Engineer: A leucine on one of the target's helices sits at the heart of this site, ringed by antibody side chains. The target is the PTS HPr component phosphorylation site protein from Lachnospiraceae, and the binder is an antibody Fv.

The target sequence is: MKFRIKLMSAKDAEEFVRIASSYDYDIDLKSGIAYLDAKSLLGVISCGVKREMEVICQDADKTFFNRVKKFAIA

The starting design is: VH: QVQLVQSGAEVKKPGASVKVSCKASGYTFTNHPIHWVRQAPGQGLEWMGYIVIDYDYTKYAQNFQDRVTMTRDTSISTAYMELSRLRSDDTAVYYCARDDGEPPLGNIMDYWGQGTTVTVSS VL: DIVMSQSPSSLSASVGDRVTITCKSSQSLSSGGGRPDYLAWYQQKPGKSPKLLIYWADTLESGVPDRFSGSGSGTDFTLTISSLQPEDFATYYCQQLWDDFTFGQGTKLEIK

Backbone model:
């Protein structure tokens, strides 16, 4: 499953990471050729704020997407 | 070449504050967080906190939350750590360390400053 | 806070010995099945800054001799020096890289 997000602040990043950390499967954030661990707060805050990123994960029932869709972009 | 150069040794009295500087060179300063770590004489390493340089976001270890302030000046590629209300058990060597904030490797302290000795005595 | 416990606190060994140092975390340092564990190992010699040896539990930092290796997962980790050299006598620290970046208390490796 893939969808695009943009986190506009450190508080957005904290919330996103907290939600992502509640899932057992890997959640990747891709920015260009670079990947971030969506469960790593320092990585997401330092590299992923105010940037368009692609979320890549195994979210078959869309529970993760529904919890983070407020950060989703077209 | 990545280099972190810290300010010189300091002698302080209890109750004072100290501000240690860490000047970075050889890389894009705003792309890499800076951690601060201290080591009391004969003791182990103690993480104090980090600063994300690009937007001045800080996270402090709970033990230091009310006494430490981490700042930076991007115009001179310099990070700062200020510790207030000094006590004799704050006597330590204080290090800055660069986070390898570039994906995929983030969270790794790959380069360290030379350390700054702070002595707190009556 | 994630507590990091190293064992032993000190160790005496001879040049050429195989040495193992263990590190245990109070919480799992695993992010998930396909990702490395969030653990680093450092070497520190007297009067010097720490030097990164290993990150993500088992990845050797560039320029570090291959006699150093890291292993383990979850909560239990090991640093191994396969054939001890004179320059390896130092203090070794593990560090969790997950949150609050806490260190183990250190293991002092001394010449026998």
């Amino acid at each position: 499953m893939k969808f695009r997000i943009k986190l506009m602040s450190a508080k957005d990043a904290e919330e996103f990471v907290r939600i992502a950390s509640s899932y057992d499967y890997d959640i990747d954030l891709k920015s260009g050729i670079a990947y971030l661990d969506a469960k790593s707060l320092l990585g997401v805050i330092s590299c992923g704020v105010k940037r368009e990123m692609e979320v890549i994960c195994q979210d078959a029932d869309k529970t993760f997407f529904n919890r983070v869709k407020k950060f989703a972009i077209a | 070449q990545v280099q972190l150069v810290q300010s010189g040794a300091e002698v302080k009295k209890p109750g004072a504050s100290v501000k240690v500087s860490c000047k970075a060179s050889g890389y894009t300063f705003t792309n890499h967080p800076i951690h601060w770590v201290r080591q009391a004489p004969g003791q182990g390493l103690e993480w104090m906190g980090y600063i994300v340089i690009d937007y001045d976001y800080t996270k402090y270890a709970q033990n230091f939350q009310d006494r430490v302030t981490m700042t930076r000046d991007t115009s001179i590629s310099t990070a700062y750590m200020e510790l207030s209300r000094l006590r004799s058990d704050d006597t330590a060597v204080y290090y800055c360390a660069r986070d390898d904030g570039e994906p995929p490797l983030g969270n790794i302290m790959d380069y360290w400053g030379q350390g700054t000795t702070v002595t707190v005595s009556s | 806070d994630i507590v990091m416990s190293q064992s032993p606190s000190s160790l005496s060994a001879s040049v050429g010995d195989r040495v193992t140092i263990t590190c245990k975390s109070s919480q799992s340092l695993s992010s998930g099945g396909g990702r490395p564990d969030y653990l680093a190992w450092y070497q520190q010699k007297p009067g010097k800054s720490p030097k990164l040896l290993i990150y993500w539990a088992d990845t050797l930092e560039s320029g570090v001799p291959d006699r150093f290796s890291g292993s383990g997962s979850g909560t239990d980790f090991t640093l191994t020096i396969s054939s001890l050299q004179p320059e390896d006598f130092a203090t070794y620290y593990c560090q969790q890289l997950w949150d609050d970046f806490t260190f183990g208390q250190g293991t002092k490796l001394e010449i026998k």

How do they meet?

Analyst: Every structure and effect on binding here is computed, not measured. H: and L: mark the binder's heavy and light chains, each numbered sequentially, and target residues have no prefix.

That leucine, L42, lies against H:P33, H:Y50, H:N107 and L:F101. CDR-H2 covers I45, S46 and V49 and reaches A10 and E14, while CDR-L1 faces an acidic patch of D26, D28 and D37.

Engineer: What does L:G32S do?

Analyst: It gives a predicted loss. This CDR-L1 glycine only grazes D26, and with serine the antibody has no reliable placement. So faint a contact does not explain the result.

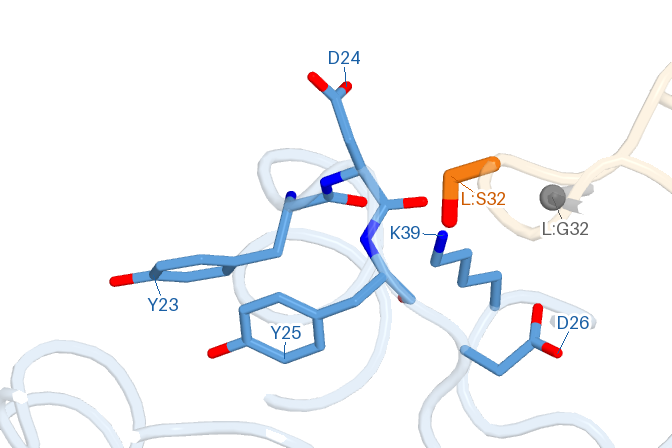
L:G32S overlaid on the earlier pose near target D24, Y25 and D26, with the old residue gray, the new one orange and the target's residues blue. In every panel, a dashed line is a polar contact in that particular model; the text follows the consensus of the predictions, so the two can differ.

Engineer: What about H:Y57R, L:S31E and L:W98N together?

Analyst: Predicted affinity decreases sharply. Beforehand, H:Y57 rests on A10 and I45 and hydrogen-bonds to E14, L:S31 hydrogen-bonds to D37 and K39, and L:W98 brushes K39. Afterwards, the binding mode is uncertain. Glutamate near D37 may be repelled, but no single substitution can be blamed.

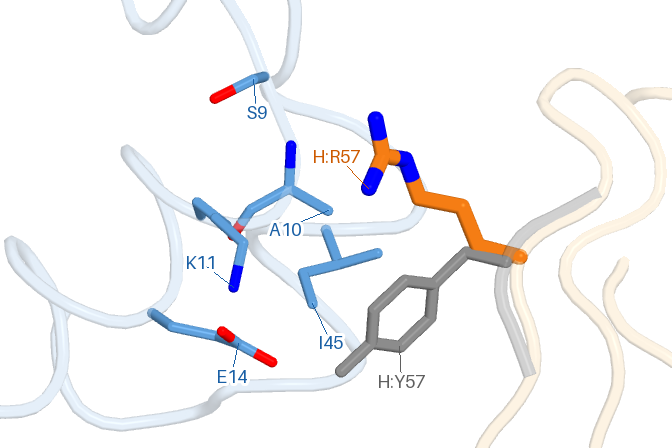
H:Y57R overlaid on the earlier pose beside target A10, E14 and I45.

Engineer: And H:P33F, in CDR-H1?

Analyst: This variant is much less likely to bind, by the model. The compact proline fits against L42 and S46, whereas phenylalanine yields no dependable complex. There is probably too little room for its ring.

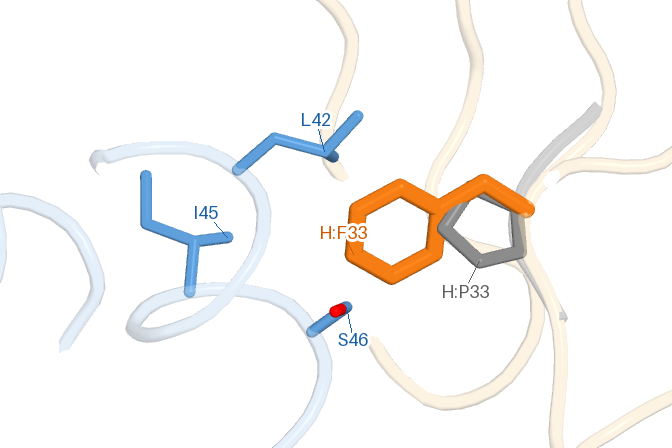
H:P33F superimposed on the earlier pose with target L42, I45 and S46.

Engineer: How does H:N107I fare in CDR-H3?

Analyst: Predicted affinity is essentially unchanged, so asparagine stays. Isoleucine keeps the contact with L42 but gives up the hydrogen bond to S40. Either that bond is worth little or the greasier side chain compensates.

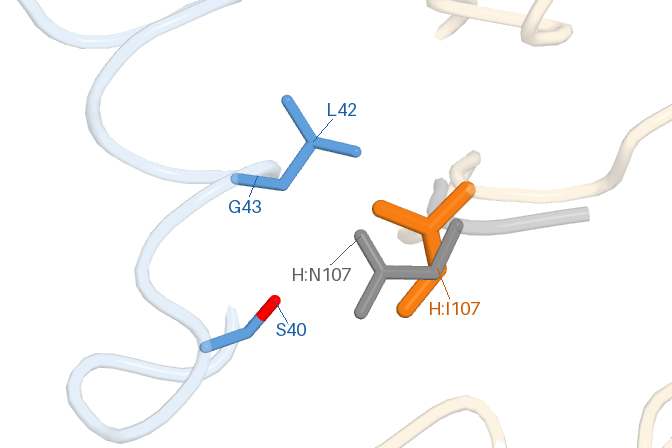
H:N107I beside target S40, L42 and G43.

Engineer: What happens with H:Y57M, in CDR-H2?

Analyst: It is computed to be unfavorable, and the start remains the running best. The model cannot settle on a pose. Methionine is hydrophobic, but it lacks the flat ring that covers A10 and I45 and the hydroxyl that can bond to E14, and either may matter.

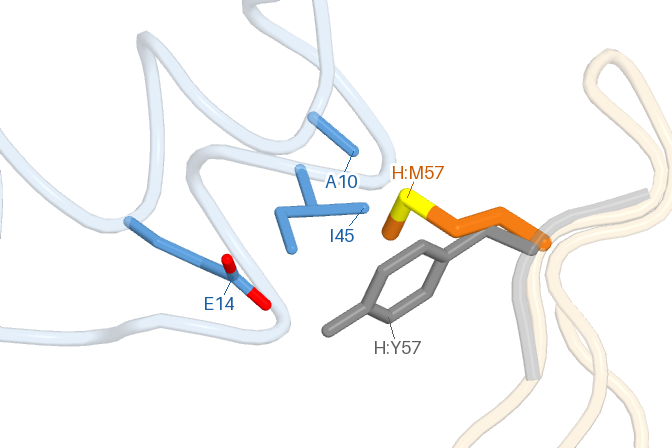
H:Y57M overlaid on the earlier pose near target A10, E14 and I45.

Engineer: And H:Y55L, in the same loop?

Analyst: Predicted affinity increases, and this variant becomes the running best. Tyrosine lies against V49, while leucine reaches both V49 and I45. Its branched aliphatic side chain seems to nest better against these nonpolar residues.

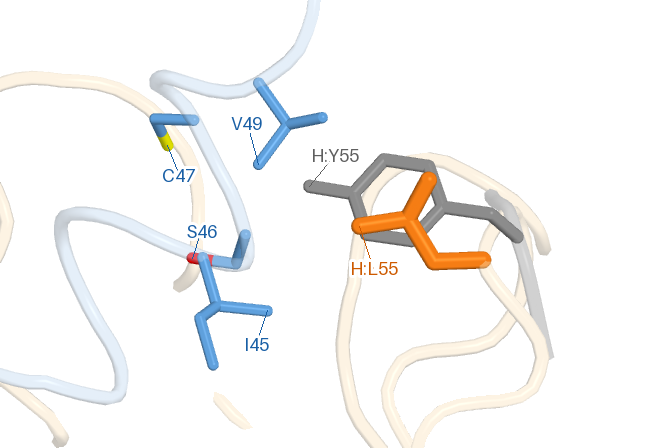
H:Y55L with target I45, S46, C47 and V49.

Engineer: On that background, what does H:D99E do?

Analyst: It brings a large predicted loss. The CDR-H3 aspartate hardly reaches L42, and the longer glutamate presses against it. Pushing a charged group onto a hydrophobic side chain may strip away its water without offering a partner, so added contact need not help.

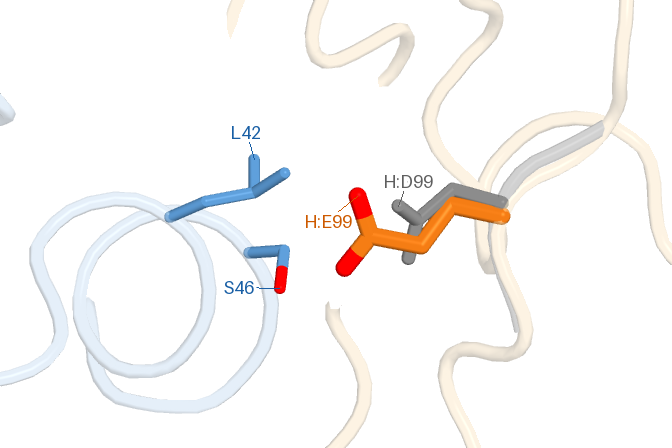
H:D99E near target L42 and S46.

Engineer: What about H:Y57I?

Analyst: By the model, the antibody is far less likely to bind. Tyrosine's packing against A10, E14 and I45 disappears, along with its hydrogen bond to E14. The antibody docks differently, leaving isoleucine in glancing contact with I73. A short, branched side chain presumably cannot span the same surface.

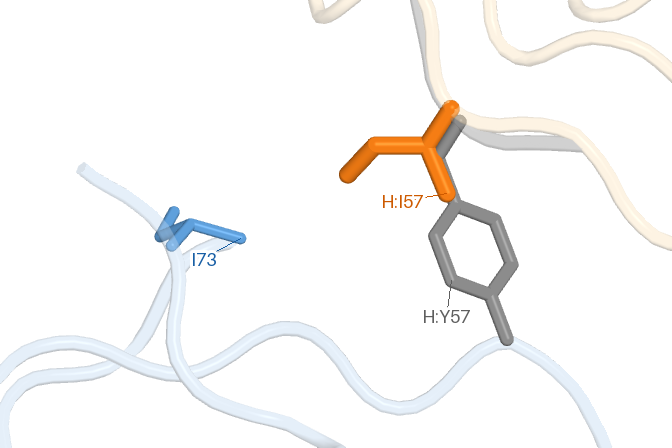
H:Y57I near target I73, with the old binder overlaid on the new pose.

Engineer: How does H:G106T compare?

Analyst: It is a predicted gain and joins H:Y55L in the running best. Glycine at this CDR-H3 position has no lasting contact, whereas threonine sits against G43. A glycine in a target helix leaves a shallow hollow, which a small side chain can plausibly fill.

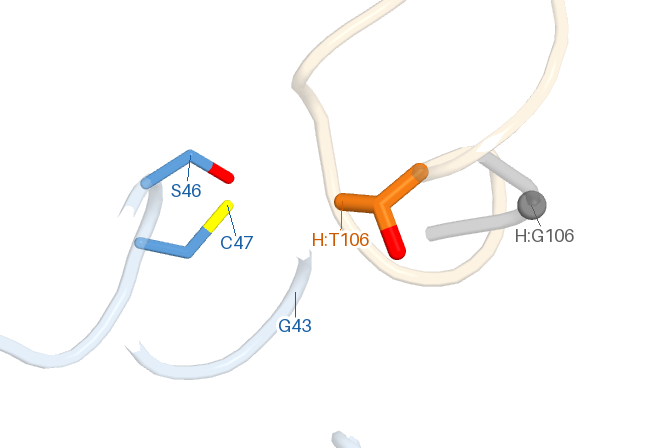
H:G106T beside target G43, S46 and C47.

Engineer: And L:S31G?

Analyst: It is computed to be about neutral and is not kept. Serine's hydrogen bond to D37 gives way to faint contacts with D26 and D37. That bond appears dispensable, perhaps because L:R35 also engages D37.

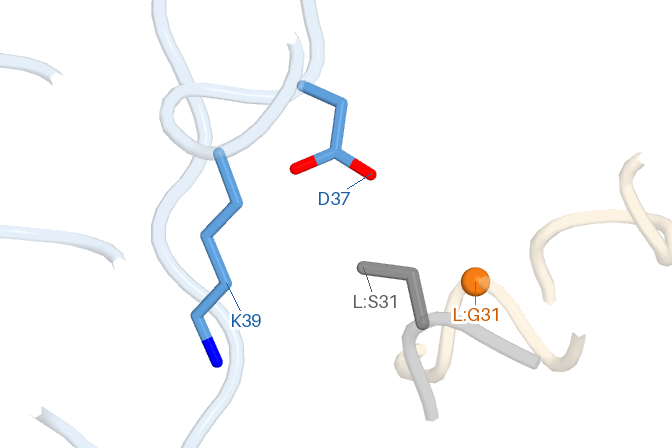
L:S31G near target D37 and K39.

Engineer: What comes of combining H:Y57I, L:G33R and L:R35Y?

Analyst: Predicted affinity decreases steeply. In the running best, L:R35 forms salt bridges with D26, D28 and D37 and bonds to the backbone of I27, while the L:G33 backbone bonds to D26. The variant adopts another pose, where L:R33 pairs with D12 and the backbone of K6, L:Y35 lies on A74, and H:I57 skims T63 instead of holding A10, E14 and I45. Losing the original charge pairing probably hurts, but H:Y57I alone is already very unfavorable, so the light chain's share is unknown.

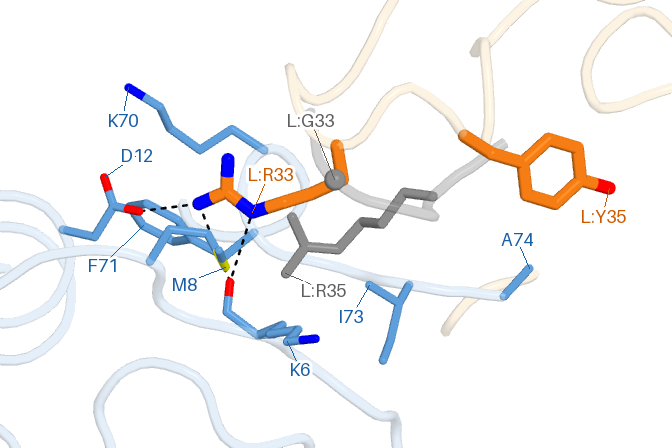
L:R35Y and L:G33R near target K6, D12 and A74, with the old binder overlaid on the new pose.

Engineer: And H:D100N with L:G32S and L:W98R?

Analyst: This variant is more likely to bind, by the model, and all three substitutions carry forward. Neither residue at H:100 makes a stable target contact. L:S32 brushes D24 and Y25 as well as D26, L:R98 gives up tryptophan's marginal contacts with D37 and K39, and L:S31 loses its bond to D37.

These contacts do not explain the gain. A more positive binder may suit the acidic patch, but no substitution can take the credit, and L:G32S alone is unfavorable in the starting design.

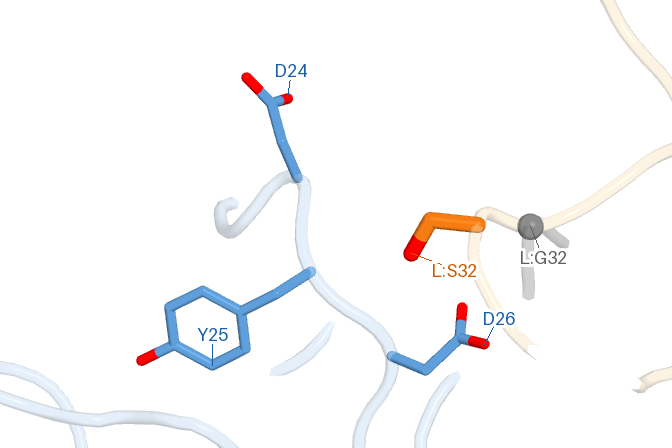
L:G32S beside target D24, Y25 and D26.

Engineer: What does H:E102D do?

Analyst: Predicted affinity holds about level, and glutamate stays. Neither side chain at this CDR-H3 position consistently meets the target, and the charge is the same, which fits the lack of effect.

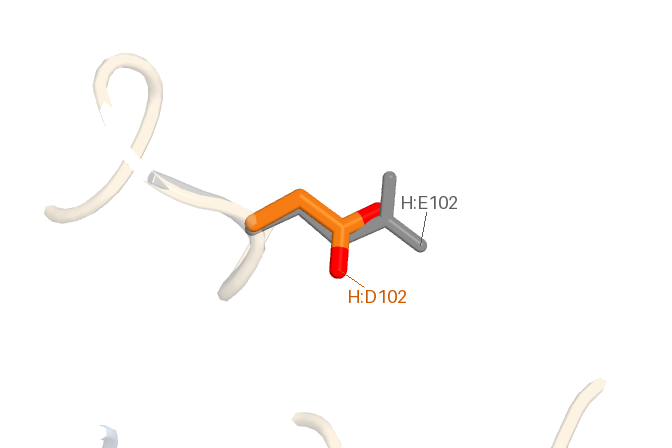
H:E102D, with no target residue close enough to be drawn.

Engineer: What about H:Y50K, in CDR-H2?

Analyst: It is computed to be strongly unfavorable. Tyrosine forms part of the wall around L42, and with lysine no trustworthy pose emerges. A flexible, charged side chain is probably a poor replacement for an aromatic face against leucine.

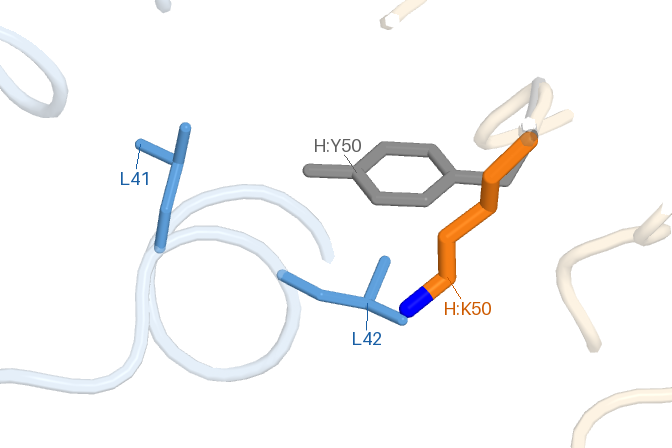
H:Y50K superimposed on the earlier pose near target L41 and L42.

Engineer: How do H:K59V, L:S32R and L:R35T fare together?

Analyst: The predicted loss is large, and the antibody's position becomes uncertain. In the running best, H:K59 only grazes L41 and L:S32 skims D24 to D26, whereas L:R35 makes salt bridges with D28 and D37. Removing that arginine is the likeliest cause, though no variant isolates it.

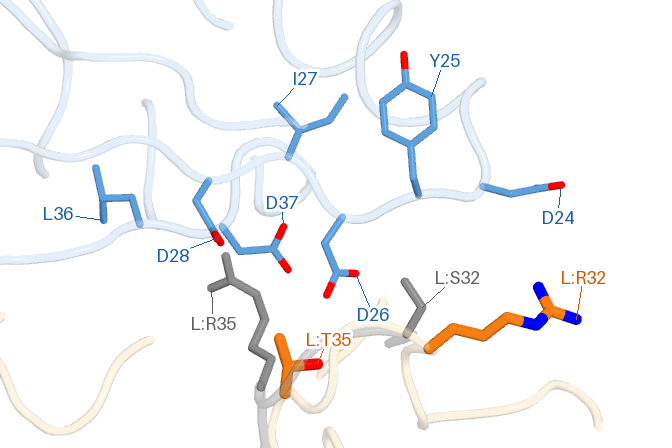
L:R35T and L:S32R overlaid on the earlier pose near target D26, D28 and D37.

Engineer: And H:T106Q?

Analyst: Predicted affinity decreases. Glutamine keeps the contact with G43 and adds C47, but L:R35 loses its salt bridge to D37. The longer side chain may shift the antibody enough to disturb that pairing.

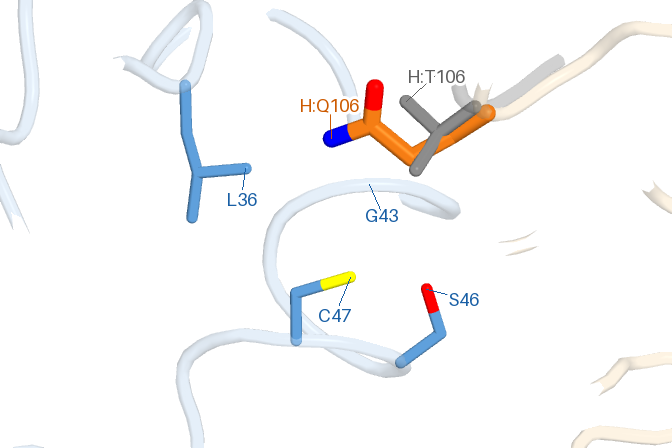
H:T106Q with target L36, G43, S46 and C47.

Engineer: What about H:T106F?

Analyst: That variant is much less likely to bind, by the model, so threonine stays. Phenylalanine reaches L36 as well as G43, but H:P33 and H:V52 both come away from S46. The ring probably overfills the hollow and props the surfaces apart.

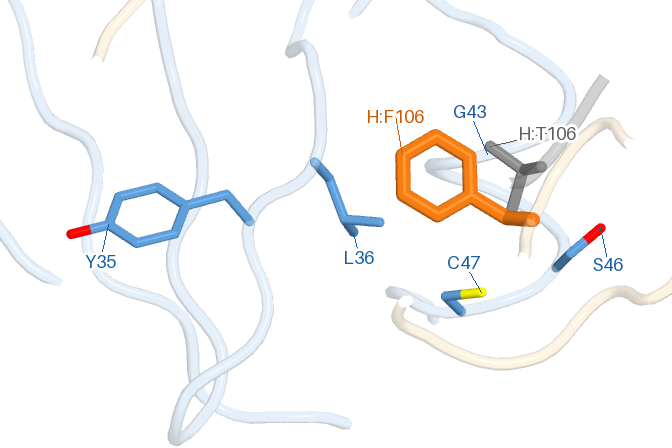
H:T106F near target L36, G43 and S46.

Engineer: Which design is best overall?

Analyst: It carries H:Y55L, H:D100N, H:G106T, L:G32S and L:W98R, with a large predicted gain over the start and a confidently modelled interface.

Its sequence is: VH: QVQLVQSGAEVKKPGASVKVSCKASGYTFTNHPIHWVRQAPGQGLEWMGYIVIDLDYTKYAQNFQDRVTMTRDTSISTAYMELSRLRSDDTAVYYCARDNGEPPLTNIMDYWGQGTTVTVSS VL: DIVMSQSPSSLSASVGDRVTITCKSSQSLSSSGGRPDYLAWYQQKPGKSPKLLIYWADTLESGVPDRFSGSGSGTDFTLTISSLQPEDFATYYCQQLRDDFTFGQGTKLEIK

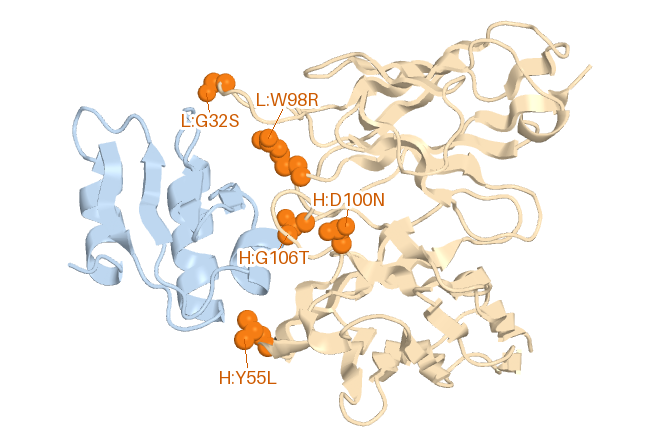
The whole final complex, with the target pale blue, the binder pale orange and the side chains that differ from the start as orange spheres.

Engineer: What does this target want from a binder?

Analyst: The predictions favor a close, largely nonpolar fit around L42, with compact H:P33 and aromatic H:Y50 alongside L:F101. They favor leucine at H:55 against I45 and V49, and tyrosine at H:57 to cover A10 and I45 while bonding to E14. Over G43, H:106 does best with a small side chain, threonine ranking above glycine, glutamine and phenylalanine.

At the acidic patch, the favored designs keep L:R35 paired with D28 and D37, supported by hydrogen bonds from L:Y38 to D37 and from the L:G33 backbone to D26. L:S31, H:E102 and H:N107 each tolerate the one substitution tried alone there.

The predictions argue against bulk at H:33 or H:106, lysine at H:50 or glutamate at H:99 beside L42, and giving up the tyrosine at H:57.